# Shaping a minibinder against a CopG family protein

The target is a ribbon-helix-helix protein of the CopG family from Candidatus Bathyarchaeota archaeon.

Target sequence: MDKTEETTTLKIYKDAHKRLTILLGELTAQSGKMLTYADALRIILQSSIILPKELLDKVDEIIRERRDLGYTTREDFVRDALRRRLEQLSGEFEYVAVPKEDYEKLEEAIEEMDVPFRNAADFIIKQIEEIIEKYEEWKKAKSRRK

Starting minibinder: DEELVIELELDYGMTDEQMAALVNILRKILEPIAKRFGVTFTIDVEKDEDGNKYNITIIFSEDDSEDQ

Computed backbone of the complex, before any changes:
């Protein structure tokens, strides 16, 4: 039972205390219930990871040098990277490897033509959607046959 | 009724090489889908007499050993 947890005291600078108080207010607002400083520290420590300096330096470089990517903080970068990796592993999307040369040839064709497709991927998806739609119609008609 | 025939008429100025690339991509995408549904398919391409249009014919057939 966690109700009998031992506690201890820490000395912290006033500036750190003020920052912790602000964070406590944010966590309280998000949770909808009154949290203590001990609660806030537990949440912070449970949700934190320590990254190697060289990784953090590379992230900082990307934020500074690749502003076109839209990352403004380390948190922005890390959250996006984690979301993308989790999406990759979730199985919600299927990735199909196609020969790069074939894709580039199709992309060239789409760019040269004045057509209502933005790129090769858009064109491919449209063809697949049409194929799947006709397949589903065929399957329905077959199951209704008496 | 044992086969589904899908025809895609492409009235675009694609070269033979570009069309072959499209067909190869479609095949790679459709193969795992067809396997999941227990069907087989073929893709054939014909070019019209004027050389300006392609007709892609995709034929789906149920696998003979399919238990459905």
């Amino acid at each position: 039972m966690d109700k009998t947890e031992e506690t201890t005291t820490l000395k912290i600078y006033k500036d750190a205390h003020k920052r912790l108080t602000i964070l406590l207010g944010e966590l309280t607002a998000q949770s909808g219930k009154m949290l203590t400083y001990a609660d806030a520290l537990r949440i912070i420590l449970q949700s934190s990871i320590i990254l190697p300096k060289e990784l953090l330096d590379k992230v900082d470089e990307i934020i500074r040098e690749r502003r076109d990517l839209g990352y403004t903080t380390r948190e922005d970068f890390v959250r996006d990277a984690l979301r993308r990796r989790l999406e990759q592993l979730s199985g919600e999307f299927e990735y199909v490897a196609v020969p790069k040369e074939d894709y580039e040839k199709l992309e060239e064709a789409i760019e040269e033509m004045d057509v209502p497709f933005r790129n090769a991927a858009d064109f491919i998806i449209k063809q697949i959607e049409e194929i799947i739609e006709k397949y589903e119609e065929w399957k329905k008609a077959k199951s209704r046959r008496k | 009724d044992e086969e589904l025939v899908i025809e895609l008429e492409l009235d675009y100025g694609m070269t033979d090489e570009q069309m072959a690339a499209l067909v190869n991509i479609l095949r790679k995408i459709l193969e795992p889908i067809a396997k999941r549904f227990g069907v087989t398919f073929t893709i054939d391409v014909e070019k019209d007499e004027d050389g300006n249009k392609y007709n892609i014919t995709i034929i789906f057939s149920e696998d003979d050993s399919e238990d459905q």

Every structure and binding outcome here is a computed prediction, with no experimental measurement behind it.

## The strands and the first half of the helix

The first variant, I6W/L22M, is computed to be neutral relative to the starting design. On the binder's first strand, Trp6 keeps the contacts of Ile6 with target Ile131 and Lys134 and also reaches Gln127. In the helix, Met22 lies against target Leu106 and Phe123, as leucine does. Gains may be offset by losses, since binder Tyr12 leaves target Met113 and Val115. The starting design remains the current lead.

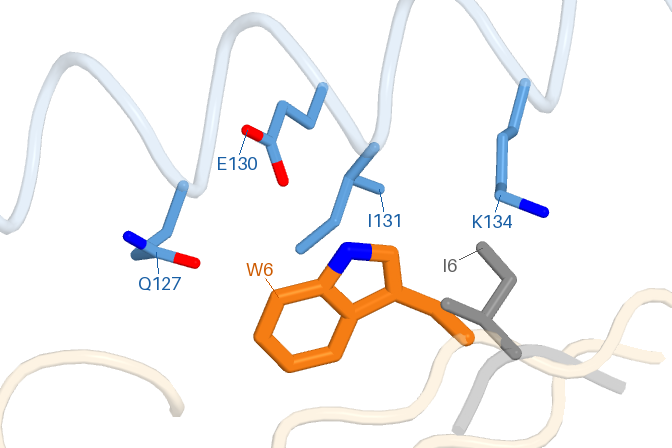
I6W, with the old side chain in gray, the new one in orange, and target Gln127, Glu130, Ile131 and Lys134 in blue. These views use one predicted model apiece and draw its polar contacts as dashes; the description keeps to bonds found in a majority of the models.

T40S, on the second strand, leaves predicted binding about the same. Neither threonine nor serine makes a lasting contact with the target, so the lost methyl group probably has no role at the interface.

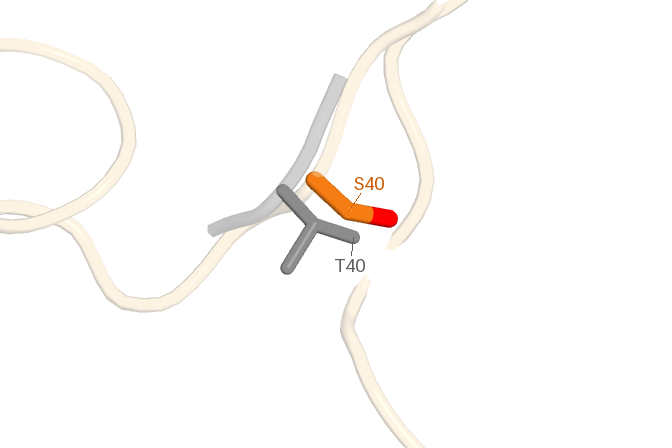
T40S, with no target residue near enough to be shown.

The I6V variant is expected to bind about as well as the current lead. The shorter valine still touches target Lys134 but no longer reaches Ile131, while binder Ile33 picks up target Ile132. Position 6 appears to accept both smaller and larger hydrophobic side chains.

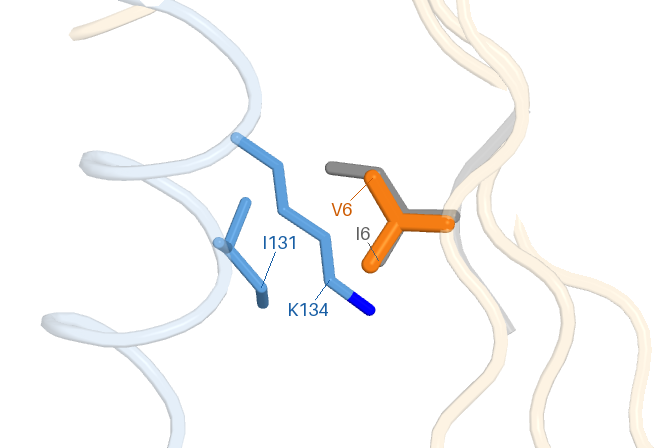
I6V beside target Ile131 and Lys134.

Early in the helix, E17D is computed to make little difference. Binder Glu17 rests against target Lys105 and forms a salt bridge with it, whereas aspartate, one methylene shorter, only grazes it. The ion pair may be worth little, as is common where water competes for the charges.

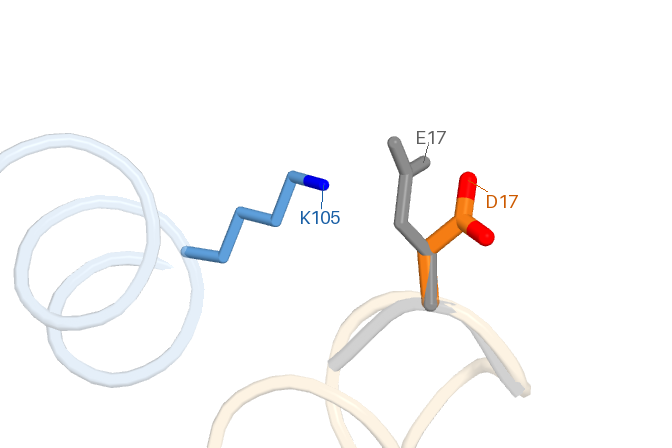
E17D beside target Lys105.

## Along the helix and out to the chain ends

E7A/I29D is computed to be strongly unfavorable and is discarded. In the current lead, Glu7 on the first strand hardly meets target Lys134, while Ile29 in the helix sits against target Ile128. The variant cannot be placed reliably on the target, so its contacts are unknown. The cost of burying a carboxylate against a hydrophobic side chain is a plausible cause, although the two changes are not tested separately.

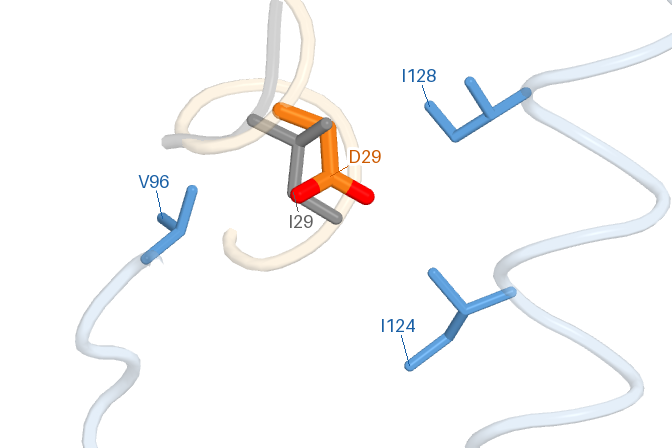
I29D, overlaid on the earlier design's pose, with target Val96, Ile124 and Ile128.

With K28I, the design is expected to be a stronger binder, and it becomes the current lead. Both side chains at this helix position contact target Pro99, in a loop, but isoleucine offers the proline ring a branched, nonpolar surface with no charge to keep solvated. That match probably explains the gain. Nearby, binder Ile25 adds a contact with target Leu106.

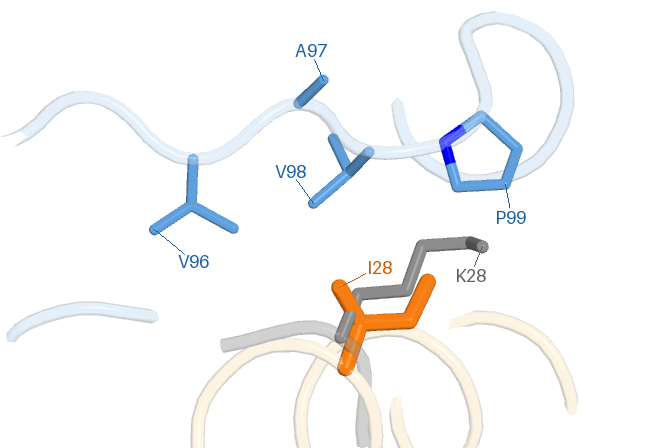
K28I beside target Val96, Ala97, Val98 and Pro99.

D67H, in the binder's tail, is predicted to be neutral and is not kept. Neither residue holds a contact with the target. Elsewhere, binder Glu2 loses a salt bridge to target Lys142 and binder Ile25 leaves target Leu106, apparently at little cost.

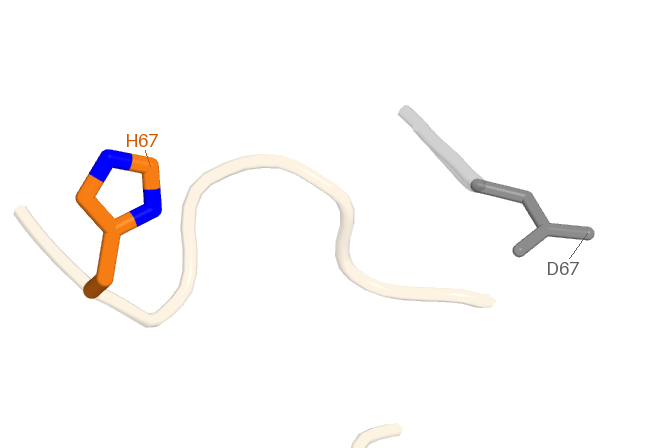
D67H, with the old binder overlaid on the new pose and no target residue close enough to draw.

Q18R also leaves expected binding essentially unchanged. In the helix, Gln18 touches target Lys105 and Ala109. Arginine keeps the Ala109 contact and forms a salt bridge with target Glu112, but binder Tyr12 and Met14 both lose target Phe123. The new ion pair may merely compensate for lost packing, and Gln18 stays.

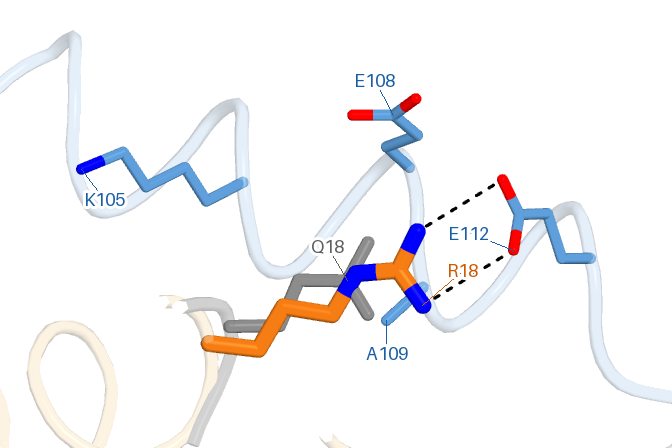
Q18R among target Lys105, Glu108, Ala109 and Glu112.

The computed effect of L22Y/E62L is neutral, and neither change is retained. Tyr22 preserves the helix's contacts with target Leu106 and Phe123 and adds a hydrogen bond to Gln127. On the third strand, Leu62 trades a salt bridge with target Lys142 for packing against Trp138 and Lys142. Meanwhile binder Leu8 and Leu26 lose target Ile131 and Ile128, respectively, which may cancel any benefit.

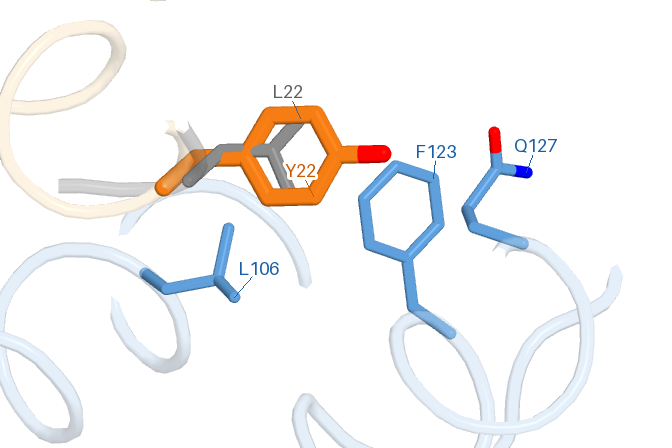
L22Y with target Leu106, Phe123 and Gln127.

D1S/F37L is computed to be favorable, and both changes join K28I in the current lead. At the binder's N-terminus, Asp1 brushes target Trp138, Lys142 and Arg145, whereas Ser1 has no persistent partner. Late in the helix, Leu37 meets target Tyr135 as Phe37 does, and elsewhere binder Glu62 gains a contact with target Trp138. Removing the bulky ring may let this end settle more comfortably, but the contacts do not reveal which change is responsible.

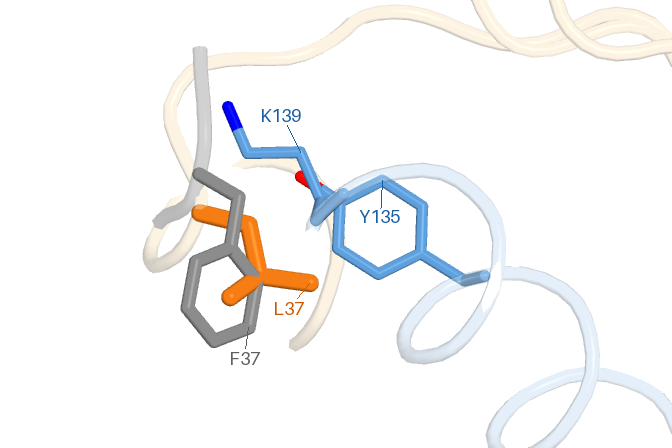
F37L beside target Tyr135 and Lys139.

## The sheet and its neighboring helix

On the first strand, E7N is expected neither to strengthen nor to weaken binding. Glutamate and asparagine both make only glancing contact with target Lys134. The charge at position 7 thus seems dispensable, which supports the inference that I29D is the damaging half of E7A/I29D.

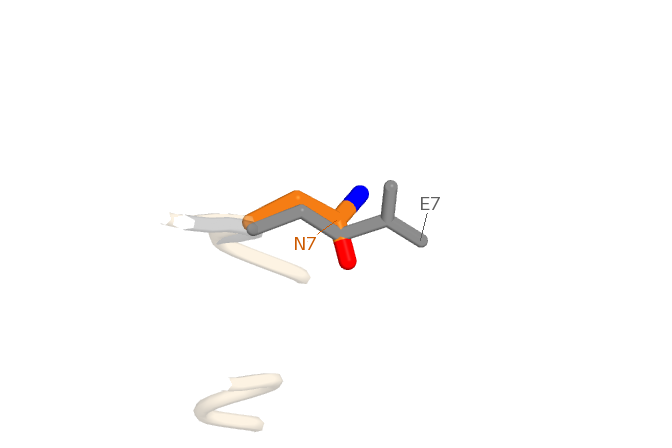
E7N, with no target residue within drawing range.

The E2D/I58Q variant is expected to be a weaker binder and is set aside. On the first strand, Asp2 forms a salt bridge with target Lys142, which Glu2 only skims. On the third, Ile58 presses against target Ile131, but polar Gln58 scarcely reaches it. Binder Leu8 also loses that isoleucine, and binder Leu26 loses target Ile128. Loosened hydrophobic packing is a likely explanation, though E2D may contribute.

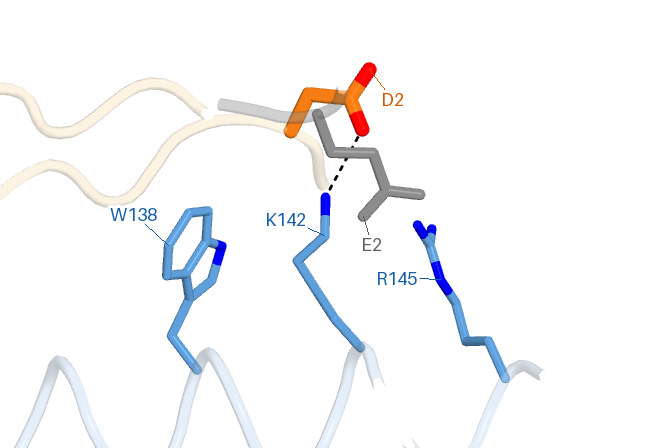
E2D near target Trp138, Lys142 and Arg145.

E2D/I28E is computed to be unfavorable, so the current lead stands. Here Asp2 just grazes target Trp138. Glu28 gives up the packing of Ile28 on target Pro99, making only faint contact with the loop from Val96 to Pro99, and binder Asn24 loses its hydrogen bond to target Asp102. A carboxylate probably suits this nonpolar loop poorly. However, E2D appears in both this variant and the preceding one and cannot be cleared of blame.

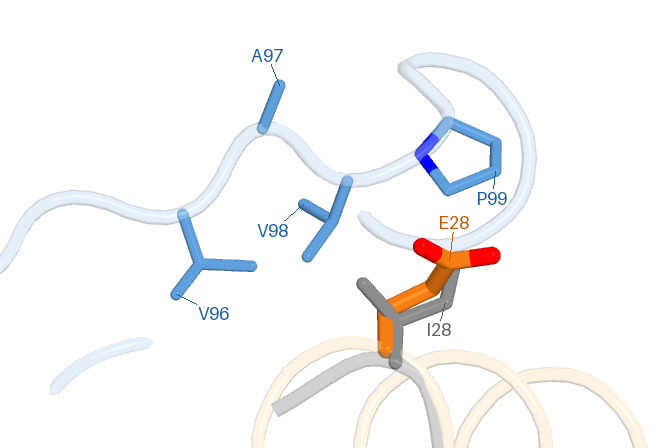
I28E alongside target Val96, Ala97, Val98 and Pro99.

Predicted binding holds level with L8M, and leucine is kept. Binder Leu8 contacts target Glu130 and Ile131, while methionine contacts Gln127 and Ile131. The flexible, nonpolar replacement preserves the Ile131 contact, which may be what matters at this strand position.

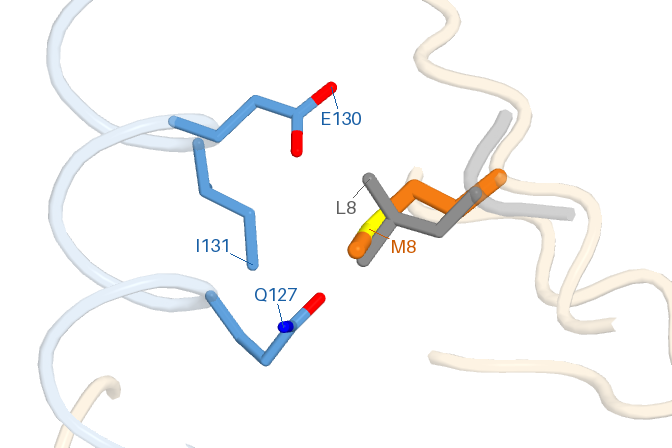
L8M with target Gln127, Glu130 and Ile131.

## The helix face and the outlying loops

P32V yields what is expected to be a stronger binder and is carried into the current lead. Binder Pro32 has no stable target contact, whereas Val32 reaches target Val96. Binder Ile33 and Phe60 gain contacts with target Ile132 and Tyr135, respectively, and binder Arg36 forms a salt bridge with target Glu94, although Gln18 and Leu30 of the binder each lose a partner. Besides adding nonpolar contact, valine restores the backbone NH that proline lacks, so a more regular helix may be part of the gain.

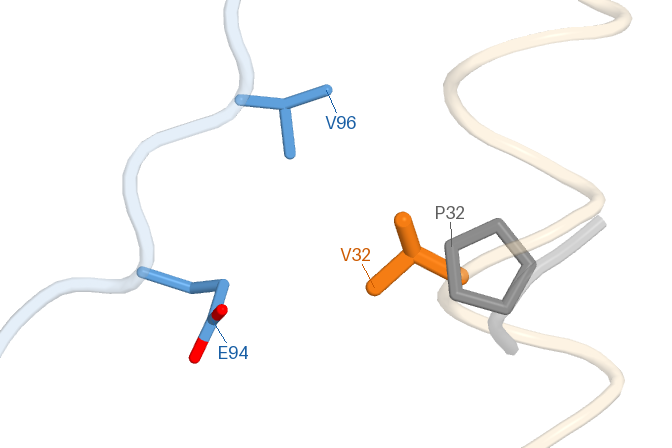
P32V beside target Glu94 and Val96.

E49P/S65G is computed to be neutral and is not adopted. Both positions lie in binder loops and have no consistent target contact before or after. Proline restricts the backbone and glycine frees it, but together they seem to matter little to the interface.

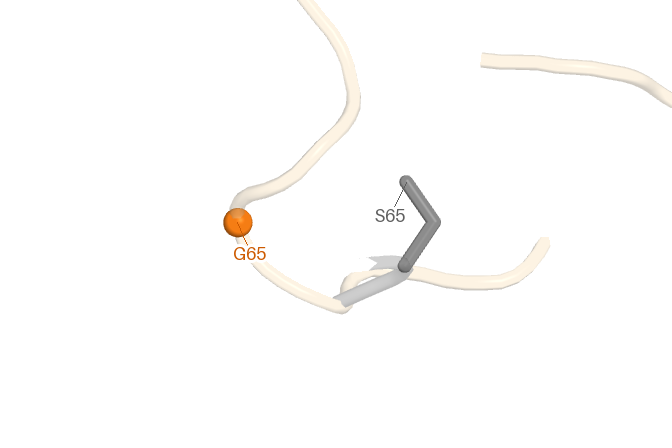
S65G, with the old binder overlaid on the new pose and no target residue near enough to show.

With I25R, the design is expected to be a far weaker binder, and the change is rejected. Ile25 projects from the middle of the helix onto target Val98, Asp102 and Ile124. No dependable bound arrangement emerges for the arginine variant. Although Asp102 might seem an inviting partner, the long, charged side chain probably cannot be accommodated in this largely hydrophobic site.

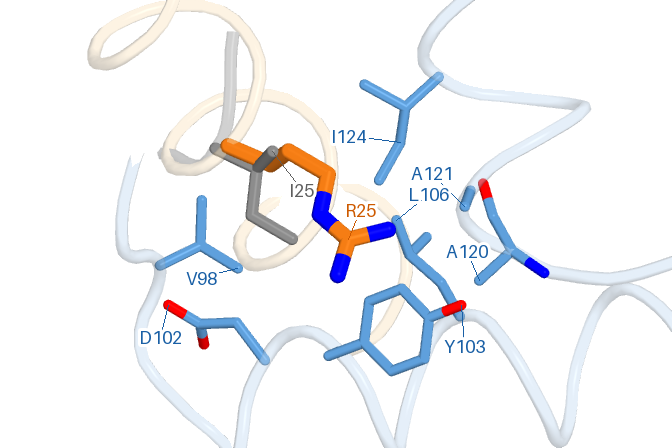
I25R, overlaid on the earlier design's pose, among target Val98, Asp102, Tyr103, Leu106 and Ile124.

L37D is computed to have little net effect, and Leu37 stays. Aspartate maintains contact with target Tyr135, adds a hydrogen bond to it and reaches Lys139. Other contacts shift: binder Ile33 moves from target Ile132 to Tyr135, and the salt bridge from binder Arg36 to target Glu94 disappears. A charge may be tolerated here because a hydroxyl group and a lysine offer it polar company.

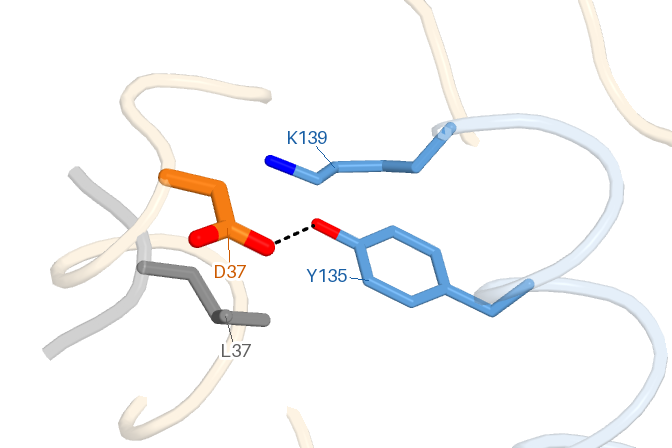
L37D beside target Tyr135 and Lys139.

## The interface as a whole

The best design carries D1S/K28I/P32V/F37L. It is expected to be a much stronger binder than the starting design, and its interface is modelled with confidence.

Final sequence: SEELVIELELDYGMTDEQMAALVNILRIILEVIAKRLGVTFTIDVEKDEDGNKYNITIIFSEDDSEDQ

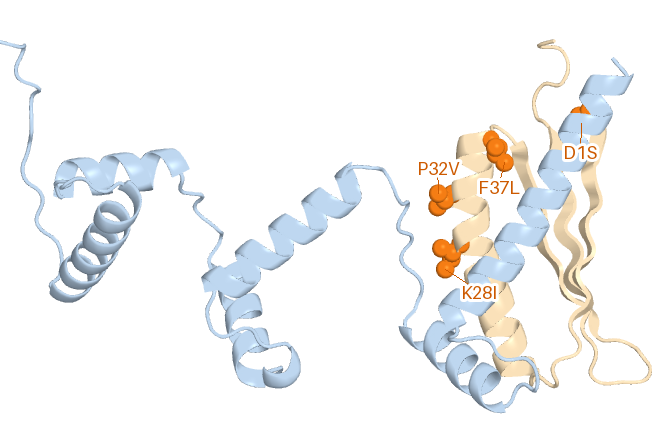
The final complex, with the target in pale blue, the binder in pale orange and the side chains that differ from the start as orange spheres.

The predictions favor a continuous nonpolar face on the binder helix. Binder Ile25 lies against target Val98 and Ile124, and binder Leu26 and Ile29 meet target Ile128. The clearest gains come from extending this face toward the target's loop with branched aliphatic side chains: binder Ile28 on target Pro99, and binder Val32, replacing a helical proline, on target Val96.

They also favor hydrophobic cover for target Ile131, supplied by binder Ile6, Leu8, Leu30, Ile58 and Phe60. Exact shape seems less important at binder positions 6, 8 and 22, which accept other nonpolar or aromatic residues. Position 37, against target Tyr135, takes either leucine or aspartate. Around the rim, binder Glu17, Arg36 and Glu62 pair with opposite charges, but variants that lose those salt bridges fare about the same.

The predictions argue against arginine at binder position 25 and, less certainly because the changes come in pairs, against acidic residues at 28 and 29, glutamine at 58 and possibly aspartate at 2. Changes at positions 40, 49, 65 and 67, away from the target, bring no computed benefit.